# Reading a minibinder interface, one variant at a time

Our starting design is an 88-residue helical minibinder, and its target is a DUF4102 domain-containing protein from Enterobacteriaceae. Every structure and outcome here reflects how a prediction model sees the interface, and none comes from a lab measurement.

The target sequence, which may be one domain of the protein: MALTDLAIRHARLPGKAYRLSDCHGLYLQVNPSGSKLWYLKFRLGNKKNRMALGPYPLISLALAREKQADIRRLILEGINPAEKRREDKRGGEPL

The starting binder: SMFVALLRELMDFIDDQMNAREAGVPGDESIGLGRALLDWYVDNVLSRREARRARREFRRIMRAVRRGDIDALRRIKREFEREVAAEQ

Structure prediction before any mutation:
Amino acid sequence: MALTDLAIRHARLPGKAYRLSDCHGLYLQVNPSGSKLWYLKFRLGNKKNRMALGPYPLISLALAREKQADIRRLILEGINPAEKRREDKRGGEPL
Amino acid sequence: SMFVALLRELMDFIDDQMNAREAGVPGDESIGLGRALLDWYVDNVLSRREARRARREFRRIMRAVRRGDIDALRRIKREFEREVAAEQ
Repeated sequence: MALTDLAIRHARLPGKAYRLSDCHGLYLQVNPSGSKLWYLKFRLGNKKNRMALGPYPLISLALAREKQADIRRLILEGINPAEKRREDKRGGEPL
Repeated sequence: SMFVALLRELMDFIDDQMNAREAGVPGDESIGLGRALLDWYVDNVLSRREARRARREFRRIMRAVRRGDIDALRRIKREFEREVAAEQ
């Protein structure tokens, strides 16, 4: 079942880390203190991979889904998303 | 600032470590999450200078975690609180 912003805002803060799943391998990891980090699970060939997409709410649900879609397109094009992110890194660039 | 945002995340990480120790819960997954969060900030939003400091602070936190030094963890958290407050 797909996440909503409401579900994320109302996520309980248990004594241990847990996951809130969205679709297509996107999930939000919730730390006991309330810190939240987006992850994407995906496959390259027969190998499972995982990469962090950034903290919530800095990275919104909508933006996390955009990142997931972009990564899916890269995979369909035969491009390793982790390698592309390293190539796109911009040291020292102001935000 | 993004560095201040990271300090807030590190304070939460410290709380997670202190609470896990108090509850007798293994900290492995929480430590992995803290590392992934730090790495994301370092790779995506921090300047080289900020990244070096962020890594240094995380190492300091992890030394205290490995030693079970709760007093050191509290001191580090208070330092971050003061710095965050000064940026408001």

The binder lays two helices across the target's strands and loops. On helix 1, Glu9, Asp12 and Asp16 hydrogen-bond to the patch formed by target Ser33 and Ser35, while Met2 rests against target Leu58. On helix 2, Glu29 bonds to target Gln29, and Leu33, Leu37, Trp40 and Tyr41 cover a surface running from the strands to the loop around target Leu58 and Ile59.

Each variant is compared with the parent, meaning the best design so far, and only a variant that ranks higher replaces it.

## 1. p.Asp16His

Binder Asp16, on helix 1, hydrogen-bonds to the side chain and backbone of target Ser33. With histidine in its place, predicted binding worsens. The model finds no reliable pose for the variant, so there are no new contacts to read. A bulkier, mostly neutral ring may be a poor substitute for a compact carboxylate beside this loop.

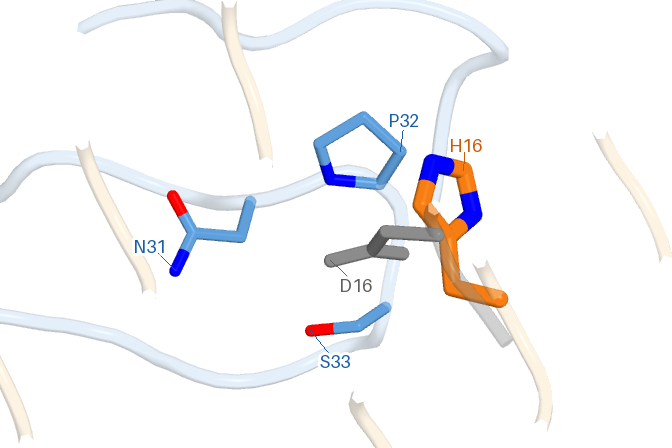
The p.Asp16His site, with the old side chain in gray, the new one in orange, and target Asn31, Pro32 and Ser33 in blue. Only one of the repeated predictions is pictured each time, with dashes for its possible hydrogen bonds; some don't hold up in repeat predictions, and the text doesn't count them.

## 2. p.Gly24Asn

Gly24 lies in the loop between the binder's first two helices and has no lasting contact with the target. The asparagine variant is predicted to associate about as readily as the parent, which stays in place. Asn24 finds no steady partner either. The bond from binder Glu29 to target Gln29 disappears, suggesting that it contributes little.

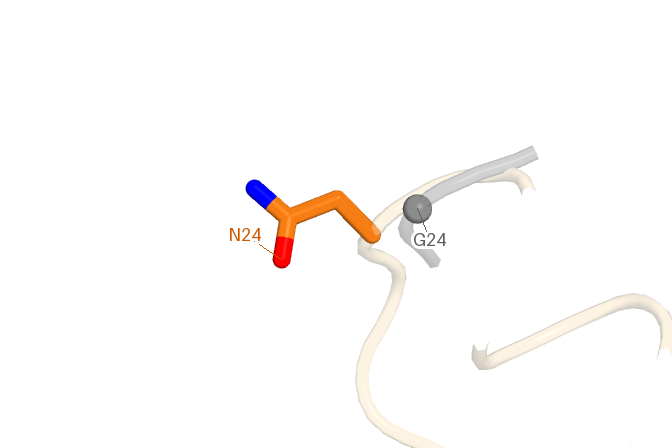
The p.Gly24Asn site, with no target residue near enough to draw.

## 3. p.Asp16His + p.Tyr41Lys

Histidine again replaces the aspartate that bonds to target Ser33, while lysine replaces a helix 2 tyrosine that leans on target Pro55. The model reports impaired binding and cannot place the binder with confidence. Since p.Asp16His is already harmful alone, the lysine's own effect remains unknown.

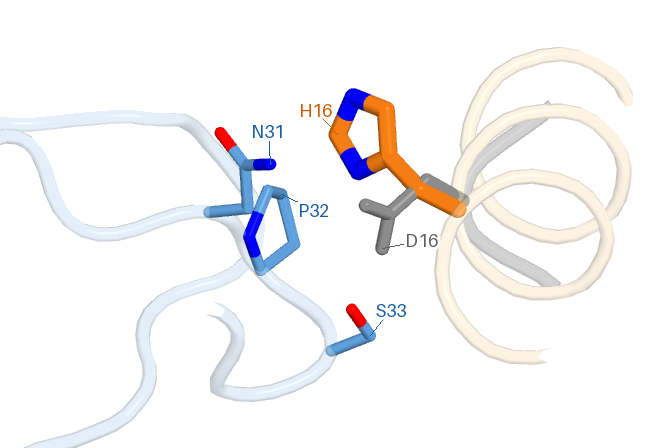
The p.Asp16His site of this variant, laid onto the parent's pose, beside target Asn31, Pro32 and Ser33.

## 4. p.Trp40Glu

Binder Trp40, on helix 2, hydrogen-bonds to the backbone of target Leu53 and nestles against Leu53, Gly54, Pro55, Leu58 and Ile59. Basically, glutamate here pushes predicted binding downward. No convincing pose emerges, probably because a small, charged side chain can neither cover this nonpolar patch nor donate a hydrogen bond as the indole ring does.

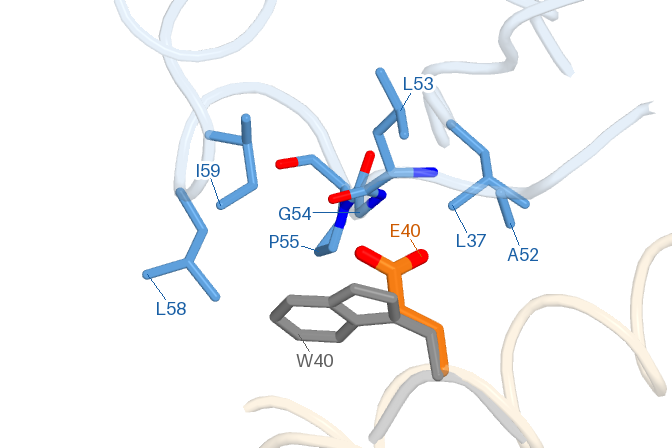
The p.Trp40Glu variant laid onto the parent's pose, near target Leu53, Gly54, Pro55, Leu58 and Ile59.

## 5. p.Glu9Leu

On binder helix 1, Glu9 forms a hydrogen bond with target Ser35. With leucine there, predicted binding holds, and the substitution is not carried forward. Leu9 makes no persistent target contact. The lost bond appears dispensable, perhaps because binder Asp12 also reaches the same serine.

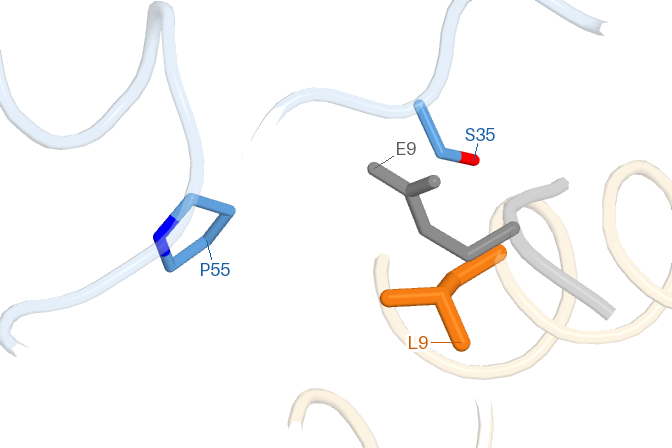
The p.Glu9Leu site with target Ser35 and Pro55.

## 6. p.Val25Arg

Val25 sits in the binder's connecting loop without a steady partner on the target. The arginine variant is predicted to associate more readily than the parent and takes over that role.

Arg25 hydrogen-bonds to the backbone of target Gly15, and the backbone of binder Val42 gains a bond to target Lys89. Arginine's length and hydrogen-bond donors likely let it engage a target loop that valine cannot reach.

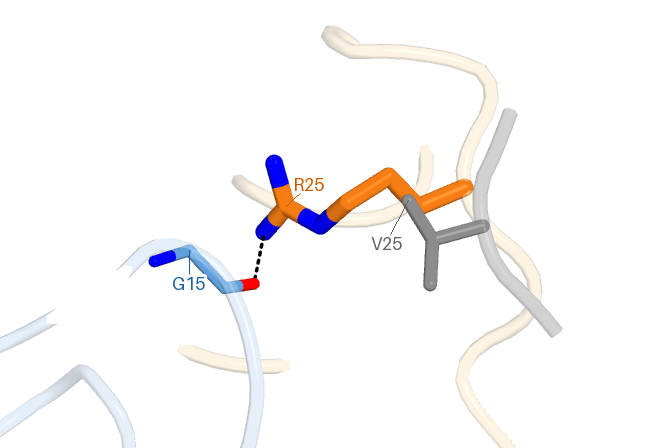
The p.Val25Arg site with target Gly15.

## 7. p.Trp40Ile

In the new parent, binder Trp40 covers target Ala52 through Pro55, plus Leu58 and Ile59, and still bonds to the Leu53 backbone. For isoleucine, the model reports severely impaired binding and offers no dependable pose. Hydrophobicity alone seems insufficient, as this short, branched side chain lacks both the indole's broad face and its NH group.

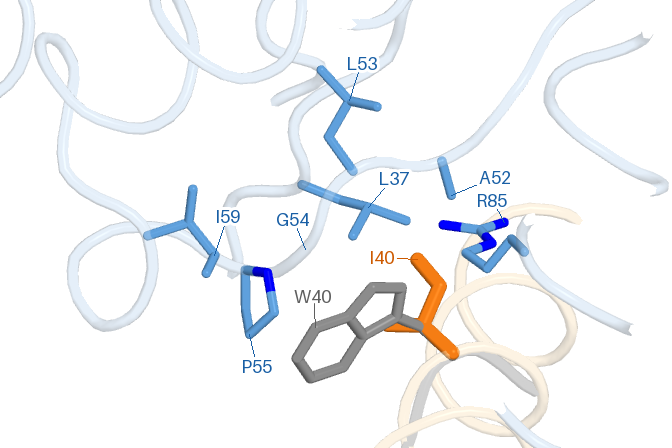
The p.Trp40Ile variant laid onto the parent's pose, near target Ala52, Leu53, Gly54, Pro55 and Ile59.

## 8. p.Asn44Phe

Binder Asn44, on helix 2, only grazes target Arg85 and Lys89. Phenylalanine pushes predicted binding sharply downward, leaving the binder's placement uncertain. Such light contacts do not explain so large a loss, though a bulky nonpolar ring may fit poorly beside these charged residues.

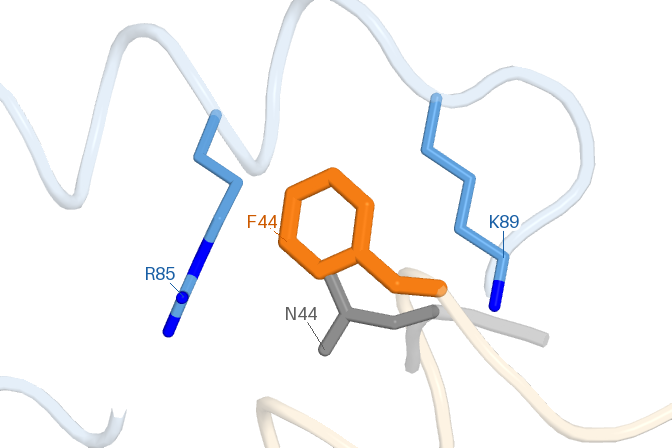
The p.Asn44Phe site with target Arg85 and Lys89.

## 9. p.Glu29Leu

In this parent, Glu29 on binder helix 2 just brushes target Ala17. With leucine, predicted binding worsens. Leu29 makes only glancing contact with target Ala17 and Asn31, so the contacts offer no clear cause. One possibility is that this lightly buried position prefers a polar or negatively charged side chain.

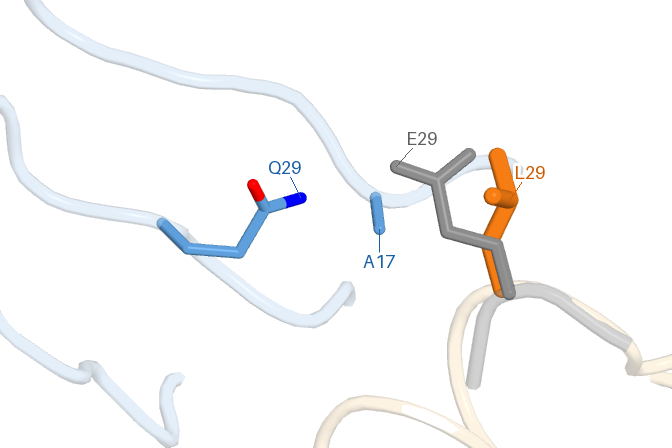
The p.Glu29Leu site with target Ala17 and Gln29.

## 10. p.Leu33Phe

Binder Leu33, on helix 2, sits against the target's strands at Gln29, Asn31, Leu37 and Tyr39. The phenylalanine variant is predicted to associate far more readily, and it becomes the parent, carrying Arg25 with it.

Phe33 keeps target Gln29, Asn31 and Leu37, leaves Tyr39, and adds Ser35 and Lys36. Its flat ring probably covers the strand surface more fully than leucine does. Elsewhere, binder Asn44 meets target Leu95, while the bond from binder Val42 to target Lys89 is lost.

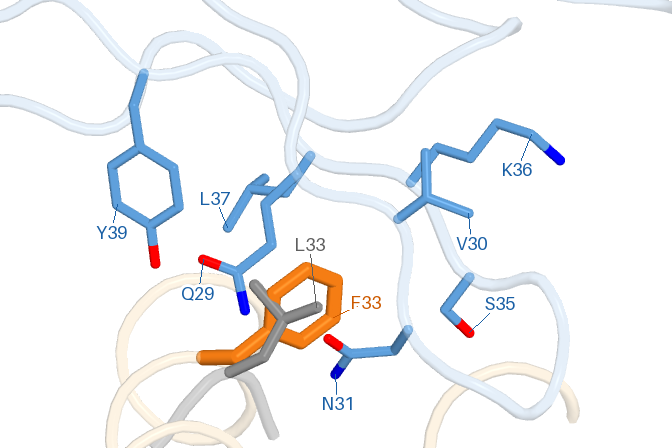
The p.Leu33Phe site with target Gln29, Asn31, Ser35, Lys36, Leu37 and Tyr39.

## 11. p.Glu9Lys

This substitution reverses the charge of binder Glu9, which still bonds to target Ser35. The model reports essentially unaltered binding, so the parent keeps its glutamate.

Lys9 merely skims target Ser35 and Tyr56. Binder Asp12 also loses its bonds to target Ser33 and Ser35, and binder Asn44 parts from target Leu95. None of these interactions appears essential in this setting.

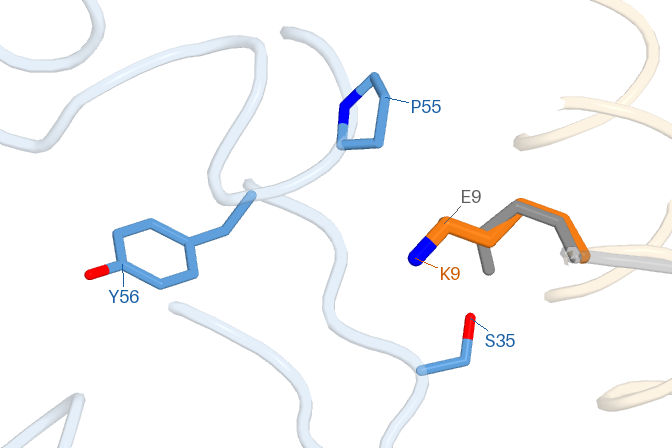
The p.Glu9Lys site with target Ser35, Pro55 and Tyr56.

## 12. p.Asp12Asn + p.Gly32Glu

Binder Asp12 touches target Ser33, bonds to it through its own backbone, and also bonds to Ser35. Gly32, on binder helix 2, hardly reaches target Tyr39. Together, the substitutions push predicted binding upward, and both enter the parent.

Asn12 keeps the Ser33 packing and Ser35 bond but drops the backbone bond, while Glu32 forms a salt bridge with target Arg50. Binder Asp16 gains a bond to target Asn31, and binder Tyr41 reaches target Leu58. Binder Ala36, Leu37 and Asn44 lose their respective contacts with target Tyr39, Leu37 and Leu95. The new charge pair is a plausible reason for the gain, but neither substitution is tested alone.

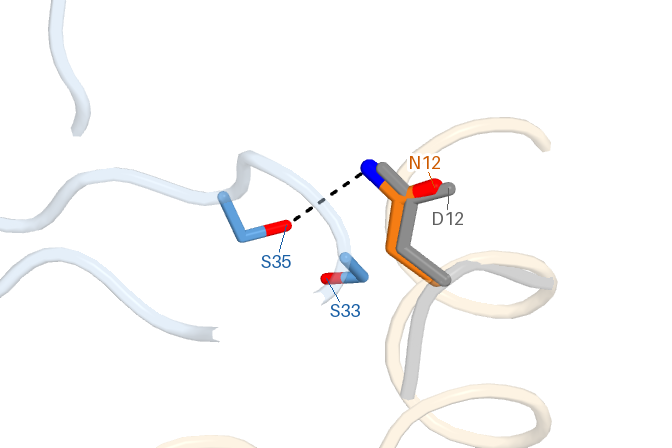
The p.Asp12Asn site with target Ser33 and Ser35.

## 13. p.Asn12Tyr + p.Asp16Asn

Both substitutions fall on binder helix 1, where Asn12 contacts target Ser33 and Ser35, and Asp16 bonds to target Asn31 and Ser33. With the pair, predicted binding worsens greatly, and the model settles on no trustworthy pose. Tyrosine may crowd the loop, and asparagine removes a charge while swapping an acceptor oxygen for a donor group. Either change, or both, could be responsible.

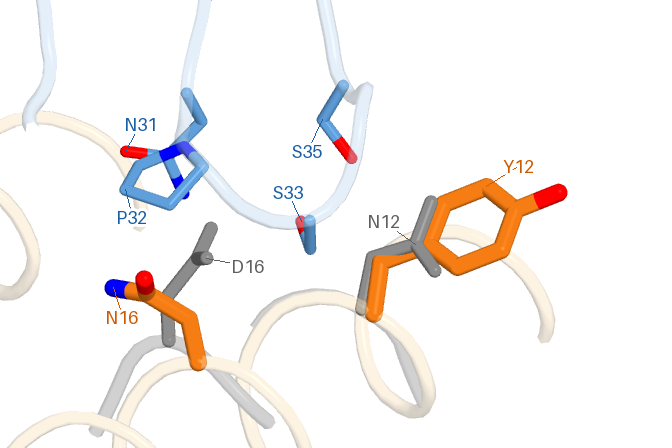
The p.Asn12Tyr + p.Asp16Asn sites with target Asn31, Pro32, Ser33 and Ser35.

## 14. p.Asn12Gln + p.Phe33Met

Here binder Asn12, beside target Ser33 and Ser35, grows by one carbon, and methionine replaces the ring lying across target Gln29, Asn31, Ser35, Lys36 and Leu37. The variant is predicted to associate less readily than the parent.

Met33 touches the same residues, and Gln12 even adds hydrogen bonding to Ser33. However, binder Asp16 loses its bond to target Asn31, and binder Tyr41 leaves target Leu58. A flexible methionine may pack less snugly than a ring, or glutamine may shift helix 1; this variant cannot separate the two.

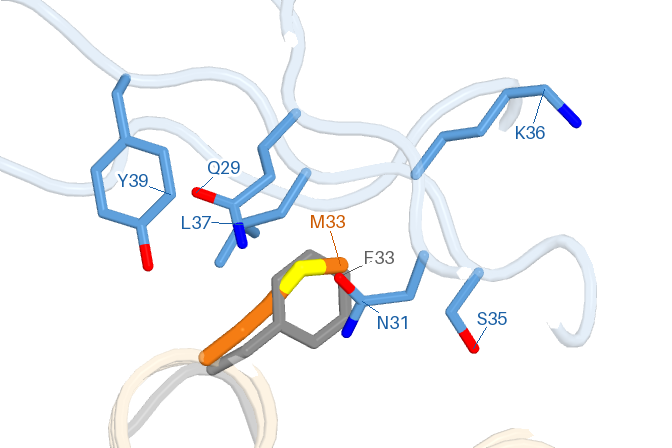
The p.Phe33Met site with target Gln29, Asn31, Ser35, Lys36, Leu37 and Tyr39.

## 15. p.Asp16Thr

Binder Asp16 fits against target Asn31 and Ser33, hydrogen-bonding to both side chains and to the Ser33 backbone. For threonine, the model reports severely impaired binding. Thr16 scarcely reaches Ser33, and binder Tyr41 loses target Leu58. Threonine is polar, but its short reach and lone hydroxyl apparently cannot reproduce the carboxylate's network.

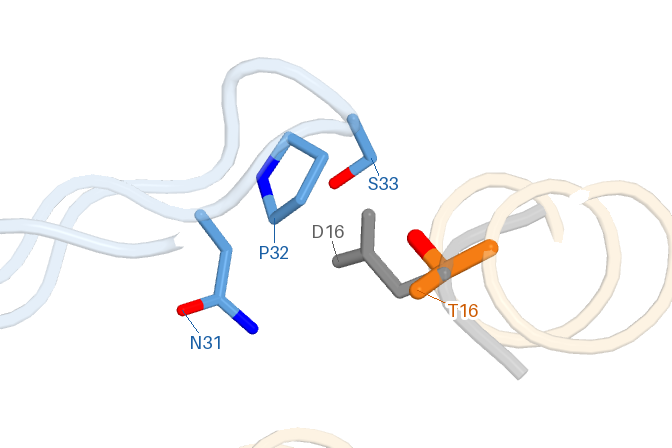
The p.Asp16Thr site with target Asn31, Pro32 and Ser33.

## 16. p.Asp16Ile

The same aspartate, bonded to target Asn31 and Ser33, now gives way to a nonpolar side chain. Basically, isoleucine pushes predicted binding far downward.

Ile16 still rests against both residues but bonds to neither. Binder Ala36 regains target Tyr39, while binder Arg25 loses its bond to target Gly15 and binder Tyr41 loses target Leu58. Filling the space seems to be no substitute for satisfying the target's polar groups.

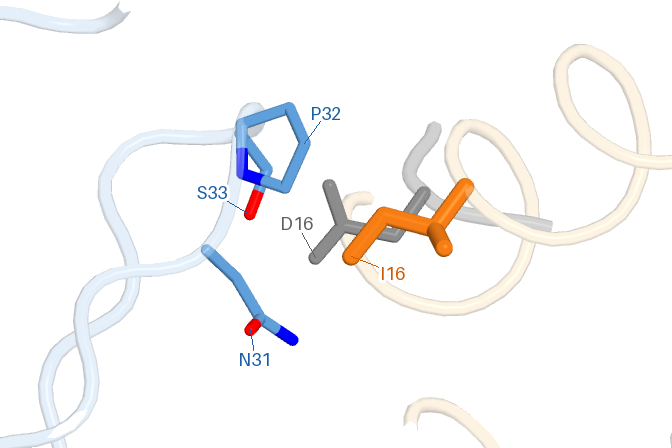
The p.Asp16Ile site with target Asn31, Pro32 and Ser33.

## 17. p.Trp40Met

In this parent, binder Trp40 bonds to the target's Leu53 backbone and lies against Gly54, Pro55, Leu58 and Ile59. With methionine, predicted binding worsens greatly.

Met40 contacts target Ala52, Leu53 and Gly54, but the hydrogen bond and the packing against Pro55, Leu58 and Ile59 are gone. Binder Tyr41 also loses Leu58. As with glutamate and isoleucine, the likely problem is the absence of a broad ring that can also donate a hydrogen bond.

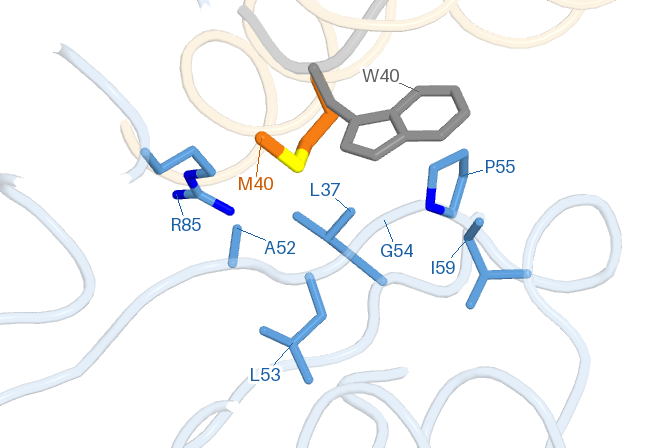
The p.Trp40Met site with target Ala52, Leu53, Gly54, Pro55 and Ile59.

## What this target wants from a binder

The best design overall is variant 12, which carries p.Asp12Asn + p.Val25Arg + p.Gly32Glu + p.Leu33Phe. Its predicted binding ranks far above that of the starting design, and its interface is modelled with confidence.

Its sequence: SMFVALLRELMNFIDDQMNAREAGRPGDESIEFGRALLDWYVDNVLSRREARRARREFRRIMRAVRRGDIDALRRIKREFEREVAAEQ

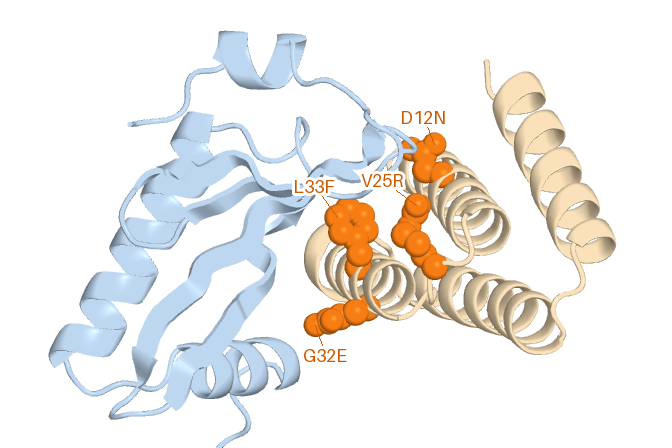
The whole final complex, with the target in pale blue, the binder in pale orange, and the side chains that differ from the start as orange spheres.

The predictions favor an interface built on binder positions 16, 33 and 40. At 16, aspartate supplies compact hydrogen-bond acceptors for target Asn31 and Ser33, and histidine, threonine and isoleucine all fall short. At 40, tryptophan spans the patch around target Pro55 while bonding to the Leu53 backbone, and it outranks glutamate, isoleucine and methionine. At 33, phenylalanine suits the target's strands far better than leucine.

Around this core, the predictions favor arginine at binder position 25, within reach of the target's Gly15 backbone. They also favor Asn12 and Glu32 as a pair, facing target Ser35 and Arg50 respectively. Binder Asp43 forms a salt bridge with target Lys89 in the final model, although no variant tests its value. Positions 9 and 24 tolerate the substitutions tried.

The predictions argue against phenylalanine at 44 and leucine at 29, even though the original residues make little contact in the parent tested. They also disfavor Tyr12 paired with Asn16, and Gln12 paired with Met33. Overall, they favor keeping aromatic rings at 33 and 40, with short polar side chains facing the target's Ser33 loop.